The starting design is a three-helix minibinder of 69 residues, and it finds no well-defined position on its target, a GNAT family N-acetyltransferase from Bacilli. All structures and binding effects described here come from computation, not from experiment.

Target sequence: MSYLKQERENVMVEVYELKNKPDYFERAVQIFWNQWGTEKNFKFYHDCMLHSLNTNSELPSFYIAIENESIIGTYALLRNDLISRQDIFPWLACLYVSPEQRGRKIGSQLMKHALQETEKKGHSKLYLCTSLNGYYEKYGWIHITNAFIFTGDETKVYEASTLN

Starting design: SAFERLLDLLYYYYEKSDKDEAIEFLSDVIDDLDDIFDGLFNAINDPDFAEDAEIYDVAQDMLRELRSR

Structure prediction before any mutation:
Amino acid sequence: MSYLKQERENVMVEVYELKNKPDYFERAVQIFWNQWGTEKNFKFYHDCMLHSLNTNSELPSFYIAIENESIIGTYALLRNDLISRQDIFPWLACLYVSPEQRGRKIGSQLMKHALQETEKKGHSKLYLCTSLNGYYEKYGWIHITNAFIFTGDETKVYEASTLN
Amino acid sequence: SAFERLLDLLYYYYEKSDKDEAIEFLSDVIDDLDDIFDGLFNAINDPDFAEDAEIYDVAQDMLRELRSR
């Protein structure tokens, strides 16, 4: 018997780089800031995401998953997400699926999309950090080391290959 | 709390049920949490899910131990 198990529809969603969907910009900033921001840092998110729209740099890049004209998921590819390993990049960051859409495997679709986008940008590896144990291994990520986030807490660093 | 009741239930199955029943229950809990963790994070801070992550860790440790017997 599954205490927490619920069945969800598995529907393919459309994922776009934000610079190709500028009409969604303000909504996307709000979602990113709501999930990871504080009262003091809205301008950080707005400015960072604004300057991703018309840059010659391939990073940072921001992505939105859209269904029925609503943003239901996000992720970002960054040079670094305030983690002590400044020597490796790119990083998968800001992965989010709206609570009412969870269980639909949208998060795993976004991870797969991120690997494809990272490969297109010319990188053979993608990194993430998390305090979770055992989850990302199921999706082919490898725990390669530990590191520290800016606040000082320890985190696990995972690596995935973009070449498959 | 729901967290405390679920944690008690993990220990009950781990300590009192037969091996196969315990493995099945623990695997089901892990599978349900996989759905919750799908598309969830921020590596910096997520206190809303600290209890879920603890259940996940405990269940995985119990499952690993049962499978090693």

## Variant 1: D28E/N42D

D28E/N42D is a poorer predicted binder than the starting design. The mutations lengthen an acidic side chain in binder helix 2 and add a negative charge to the following loop. Neither design docks reliably, so contacts cannot explain the difference, and the starting design remains the running best.

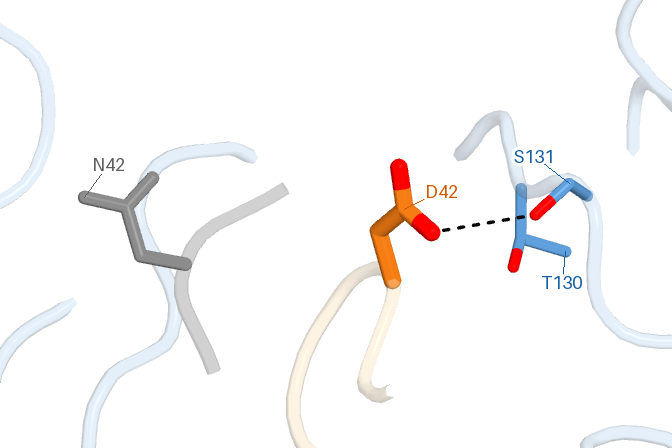
N42D near target T130 and S131, with the old binder overlaid on the new pose; in the close-ups, old side chains are gray, new ones orange and target residues blue. Each close-up shows one of several predicted models, with close polar atoms joined by dashes; the text follows the consensus of the predictions, so the two can differ.

## Variant 2: I44R/Q60M

With I44R/Q60M, predicted affinity decreases. A hydrophobic loop residue becomes positively charged, and a polar residue in helix 3 becomes nonpolar. The binder's placement is still uncertain, leaving no structural explanation, and both mutations are dropped.

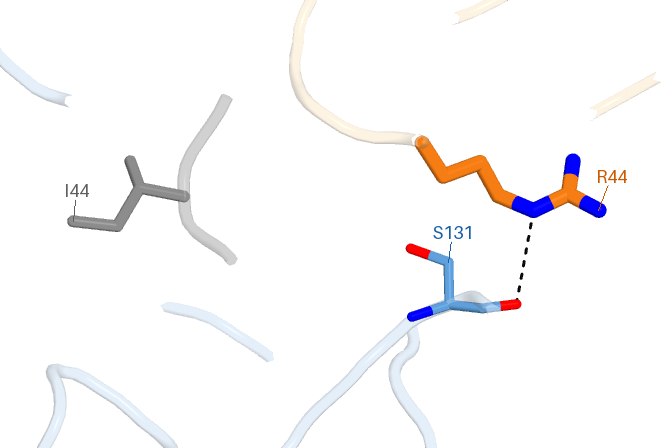
I44R near target S131, with the old binder overlaid on the new pose.

## Variant 3: L40Q/N42D

L40Q/N42D is predicted to strengthen binding and becomes the running best. The binder now takes a defined position. Its Q40 rests against target R102, while D42 lies against target T130 and hydrogen-bonds to T130, S131 and the S131 backbone. A carboxylate suits this cluster of hydrogen-bond donors. However, N42D did not improve the design when paired with D28E, and L40Q is not tested alone, so the credit belongs to the pair.

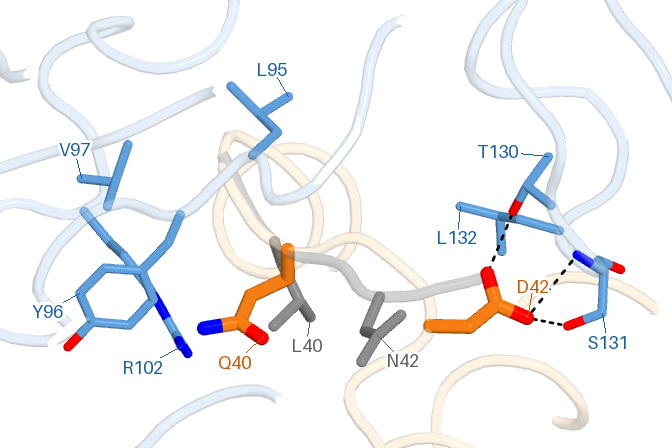
L40Q/N42D with target residues including R102, T130 and S131.

## Variant 4: D34Y/D42R

Predicted affinity decreases sharply with D34Y/D42R, and the defined pose is lost. In the running best, binder D34 touches target Y135 and forms a salt bridge with target K138, which tyrosine cannot make. Arginine at 42 puts a long, positive hydrogen-bond donor where a short acceptor met target T130 and S131. Either change could account for the loss.

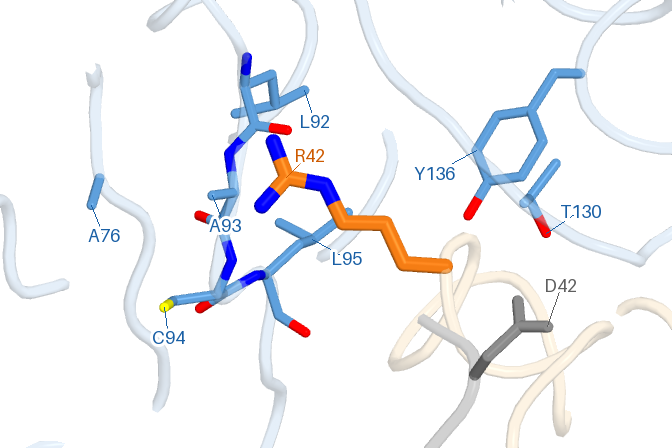
D42R overlaid on the earlier pose, near target L95, T130 and Y136.

## Variant 5: Y13N/D57K

Y13N/D57K is a much poorer predicted binder, with no reliable placement. Binder Y13, in helix 1, has no consistent contact with the target, whereas D57, in helix 3, hydrogen-bonds to target N133. Reversing the charge at 57 plausibly breaks that bond, although removing the aromatic ring at 13 could also disturb the binder's fold.

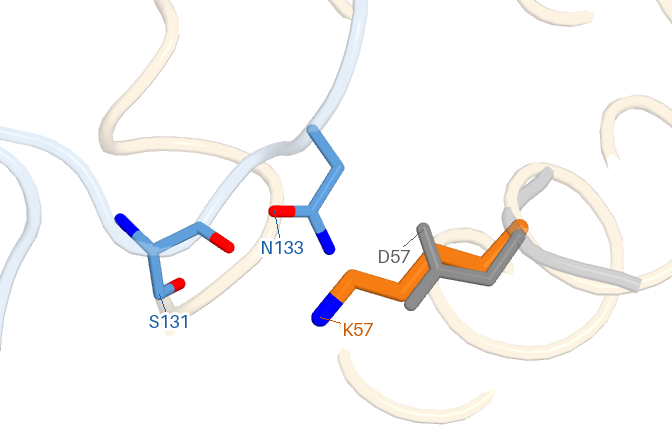
D57K overlaid on the earlier pose, beside target S131 and N133.

## Variant 6: D38Q

D38Q is predicted to destabilize the complex severely. Binder D38, near the end of helix 2, lies against target K105 and hydrogen-bonds to the backbone of I106, G107 and S108, while its own backbone bonds to target Y135. Residues 106 to 108 begin a target helix, where exposed backbone NH groups favor a negative charge. Glutamine is neutral and longer, which probably explains why this single change leaves the binder without a settled pose.

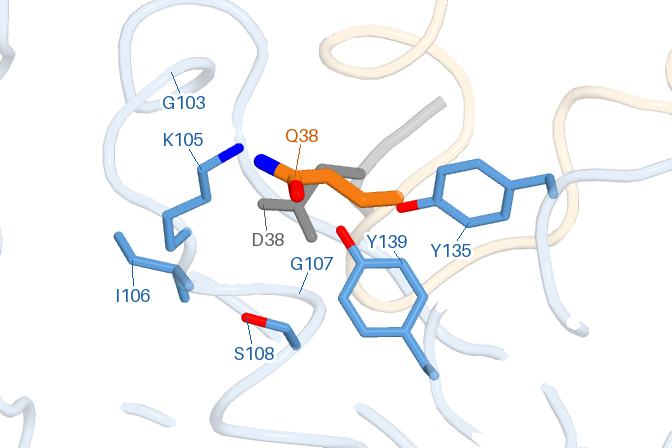
D38Q overlaid on the earlier pose, near target K105, I106, G107 and S108.

## Variant 7: D38I/D57L

D38I/D57L is predicted to weaken binding greatly, and the binder no longer docks in a defined way. Both mutations exchange aspartate for hydrocarbon. Isoleucine cannot accept hydrogen bonds from the start of the target helix, and leucine cannot keep the bond to target N133. Their separate costs are unknown.

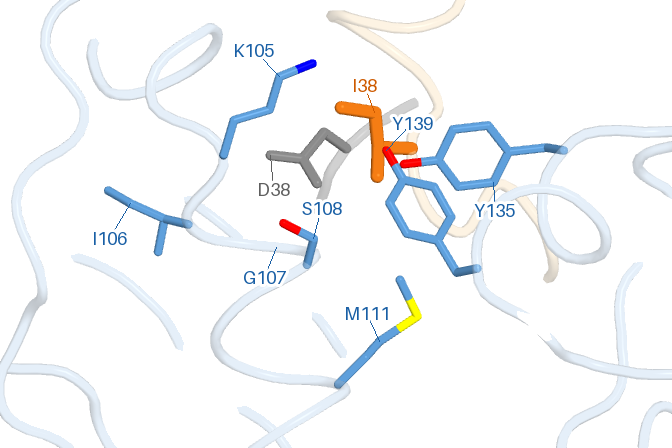
D38I overlaid on the earlier pose, near target I106, G107 and S108.

## Variant 8: D35I/D42L

With D35I/D42L, predicted affinity decreases steeply and the pose becomes uncertain. Binder D35, in helix 2, touches target G103 and forms a salt bridge with K105 in the running best. Nonpolar side chains can replace neither this bridge nor the bonds from D42 to target T130 and S131, so the variant probably leaves polar groups unpaired at both sites.

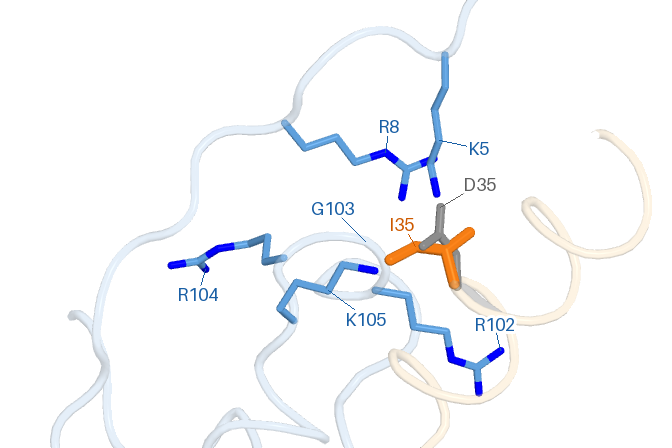
D35I overlaid on the earlier pose, near target R102, G103 and K105.

## Variant 9: G39V/D57Q

G39V/D57Q is a far poorer predicted binder and has no dependable pose. Binder G39 closes helix 2 and makes a backbone-to-backbone hydrogen bond with target V97. Such a close approach may leave no room for a branched valine. D57Q also alters the partner of target N133, so the need for glycine remains an inference.

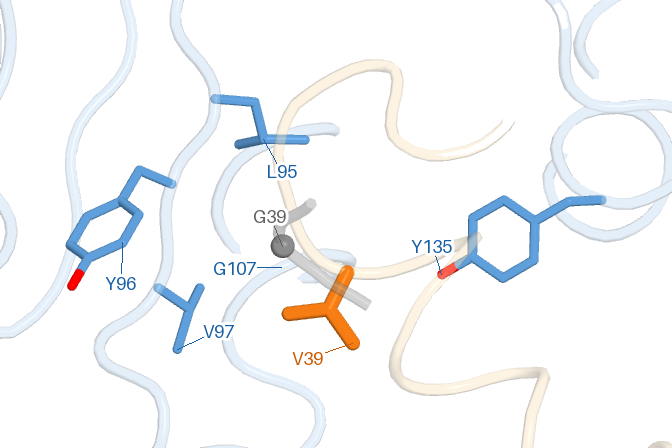
G39V overlaid on the earlier pose, near target L95, Y96 and V97.

## Variant 10: I36Y

I36Y is predicted to stabilize the complex and is carried forward into the running best. Isoleucine at this helix 2 position only grazes target R102, whereas tyrosine lies against it. An aromatic ring offers arginine a broad surface and possibly a cation–π interaction. That gain appears to outweigh the loss of packing between binder Q40 and target R102, and between binder F41 and target L128.

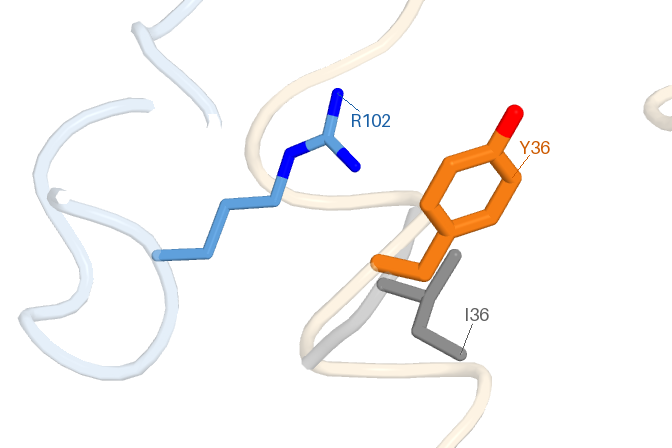
I36Y beside target R102.

## Variant 11: D57Y

D57Y is predicted to weaken binding substantially. The binder's aspartate hydrogen-bonds to target N133, and with a bulky tyrosine in its place no clear pose remains. This variant isolates position 57. Together with the paired lysine, leucine and glutamine substitutions, it suggests that a short, acidic side chain matters here.

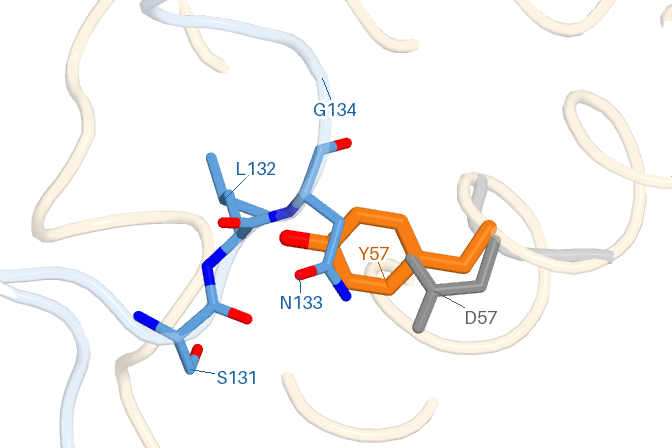
D57Y overlaid on the earlier pose, near target S131, L132, N133 and G134.

## Variant 12: D35E

Predicted affinity decreases with D35E, although the charge is unchanged. In the current running best, binder D35 only brushes target R102 and G103, and the longer glutamate makes fuller contact with G103. Binder D38 gains a bond to the target K105 backbone, and Q40 and F41 recover their packing with target R102 and L128. However, binder Y36 leaves R102, and F41 loses its backbone hydrogen bond with target L95. These losses may outweigh the gains, and D35 is kept.

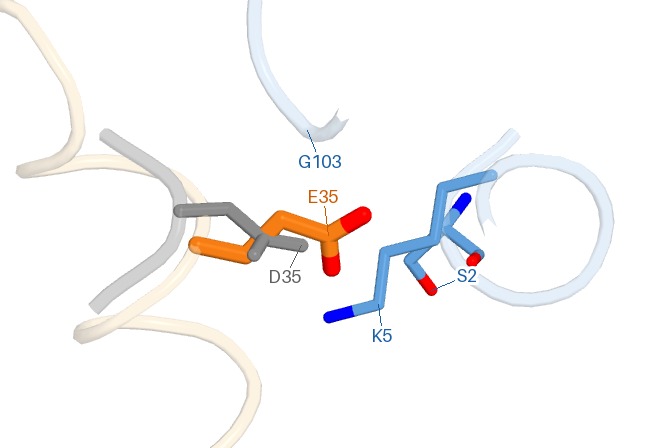
D35E with target S2, K5 and G103.

## Variant 13: F41Q/P47E

F41Q/P47E is a better predicted binder and becomes the running best. Binder F41 sits among target W36, L92, A93, L95 and Y136. Glutamine retains the packing with A93 and L95 and the backbone bond with L95, and adds hydrogen bonds to the backbone of target L92, C94 and L95. The pocket looks hydrophobic, but it exposes backbone groups that an amide can satisfy and a phenyl ring cannot. Position 47, in helix 3, has no lasting target contact with either residue. The contacts therefore point to Q41, though an effect of E47 on the binder itself cannot be excluded.

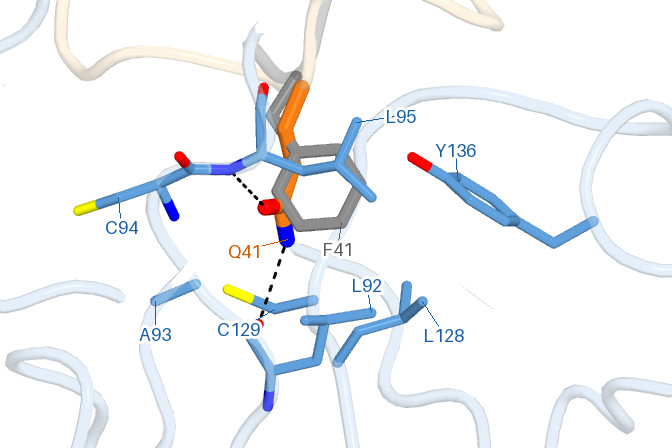
F41Q among target residues including L92, A93, C94 and L95.

## Variant 14: L9K/A43I

L9K/A43I is predicted to destabilize the complex and is not retained. In the binder loop, A43 skims target Q35 and W36, while isoleucine sits against W36. Binder D38 loses contact with target G107 but gains a bond to the K105 backbone, and Q40 and D42 add packing with target R102 and S131. These contacts do not readily explain the decline. Position 9 stays clear of the target, and replacing its leucine with lysine might unsettle the binder's fold.

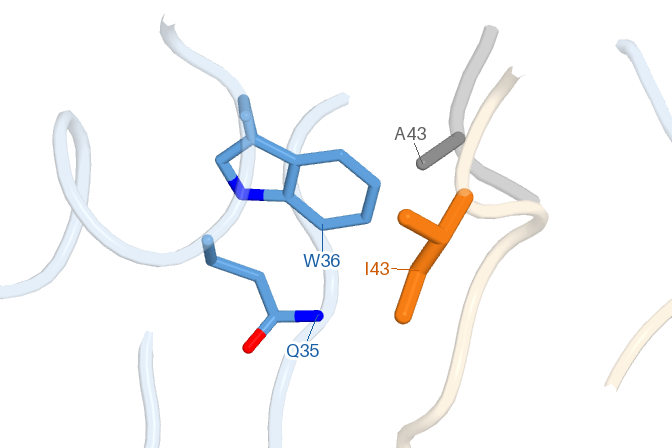
A43I beside target Q35 and W36.

## Variant 15: D42I/I44L

D42I/I44L is predicted to weaken binding markedly. Isoleucine at 42 loses the hydrogen bonds to target T130 and S131, keeping only marginal contact with C129 and T130. Leucine at 44 does not maintain the packing of I44 against target I149. The pose shifts, and binder F49 parts from target L132. New contacts from binder D34, D38 and Q40 to target K138, K105 and R102, respectively, apparently cannot compensate for the loosened loop.

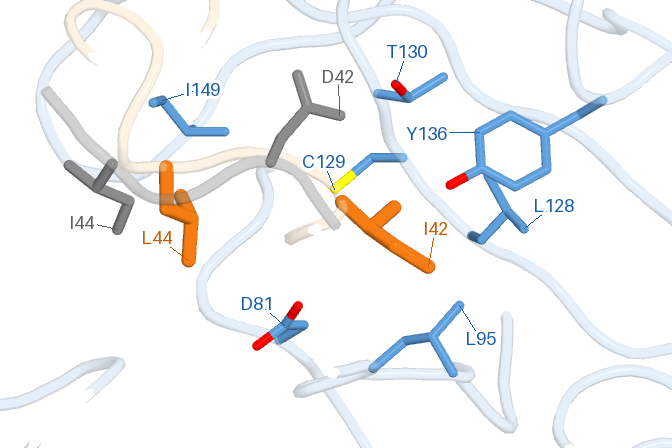
D42I/I44L with target residues including C129, T130 and I149.

## Variant 16: F37L/D38N

Predicted affinity decreases greatly with F37L/D38N, and the binder's position becomes indeterminate. Binder F37, in helix 2, lies against target L132 and Y135, and leucine offers them less surface. D38 bonds to the backbone of target I106, G107 and S108, and also to the S108 side chain. Asparagine is similar in size but uncharged. The result fits a need for negative charge at 38, although F37L may share the cost.

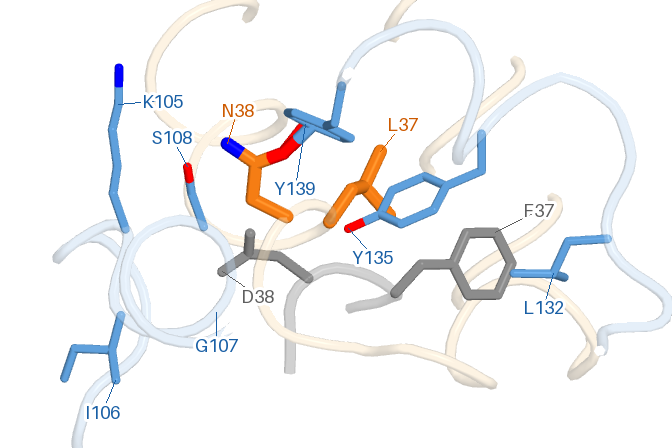
F37L/D38N with target residues including I106, G107, S108, L132 and Y135.

## Variant 17: I44N/Q60M

I44N/Q60M is a much poorer predicted binder. Asparagine at 44 touches target W36 instead of I149. Methionine at 60 loses the glutamine's hydrogen bond to the target N133 backbone and only grazes N133 and G134. Binder Q40 gains packing with target R102, and D38 picks up backbone partners at target G103 and K105, but D38 also loses its G107 packing and its bonds to the S108 backbone and Y135. The mutations thus seem to remove two contacts directly and displace a third anchor.

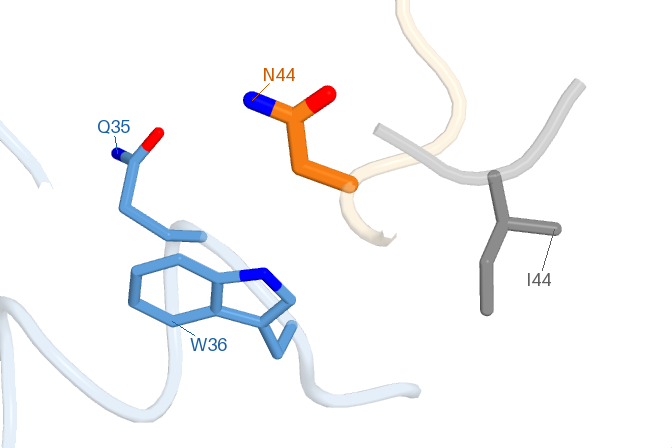
I44N near target Q35 and W36, with the old binder overlaid on the new pose.

## The final design and what the target favors

The best design overall is variant 13, which carries I36Y/L40Q/F41Q/N42D/P47E. It is a far better predicted binder than the starting design, and its modelled interface is well defined.

Final design: SAFERLLDLLYYYYEKSDKDEAIEFLSDVIDDLDDYFDGQQDAINDEDFAEDAEIYDVAQDMLRELRSR

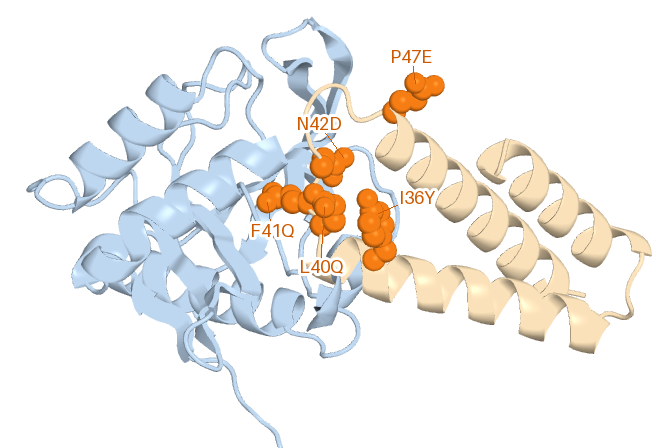
The whole final complex, with the target pale blue, the binder pale orange and side chains that differ from the start as orange spheres.

The predictions favor an interface carried by the end of binder helix 2 and the following loop, with much of the recognition directed at the target's backbone. They favor aspartate at 38 for the helix start at target I106 to S108, glycine at 39 beside V97, glutamine at 41 for the backbone of L92, C94 and L95, and aspartate at 42 for T130 and S131.

Around this center, binder Y36 supplies an aromatic surface for target R102, and Q40 hydrogen-bonds to the same arginine. Binder D34 pairs with target K138, and aspartate is preferred to glutamate at 35, beside target G103. Hydrophobic contact comes from binder F37 against target L132 and Y135, I44 against I149, and F49 against L132. In helix 3, Y56 meets target Y135 and K138, and Q60 bonds to the N133 backbone. Aspartate is also favored at 57, although its earlier bond to N133 is not among the final contacts.

The predictions disfavor replacing the aspartates at 38 and 57, where single mutations are very costly. Paired mutations also argue against a nonpolar or positive residue at 42, a branched one at 39, and changes to D34, F37, I44 or Q60. Added contact alone is a poor guide: the modelled complex favors side chains that satisfy the target's exposed polar groups while leaving neighboring anchors in place.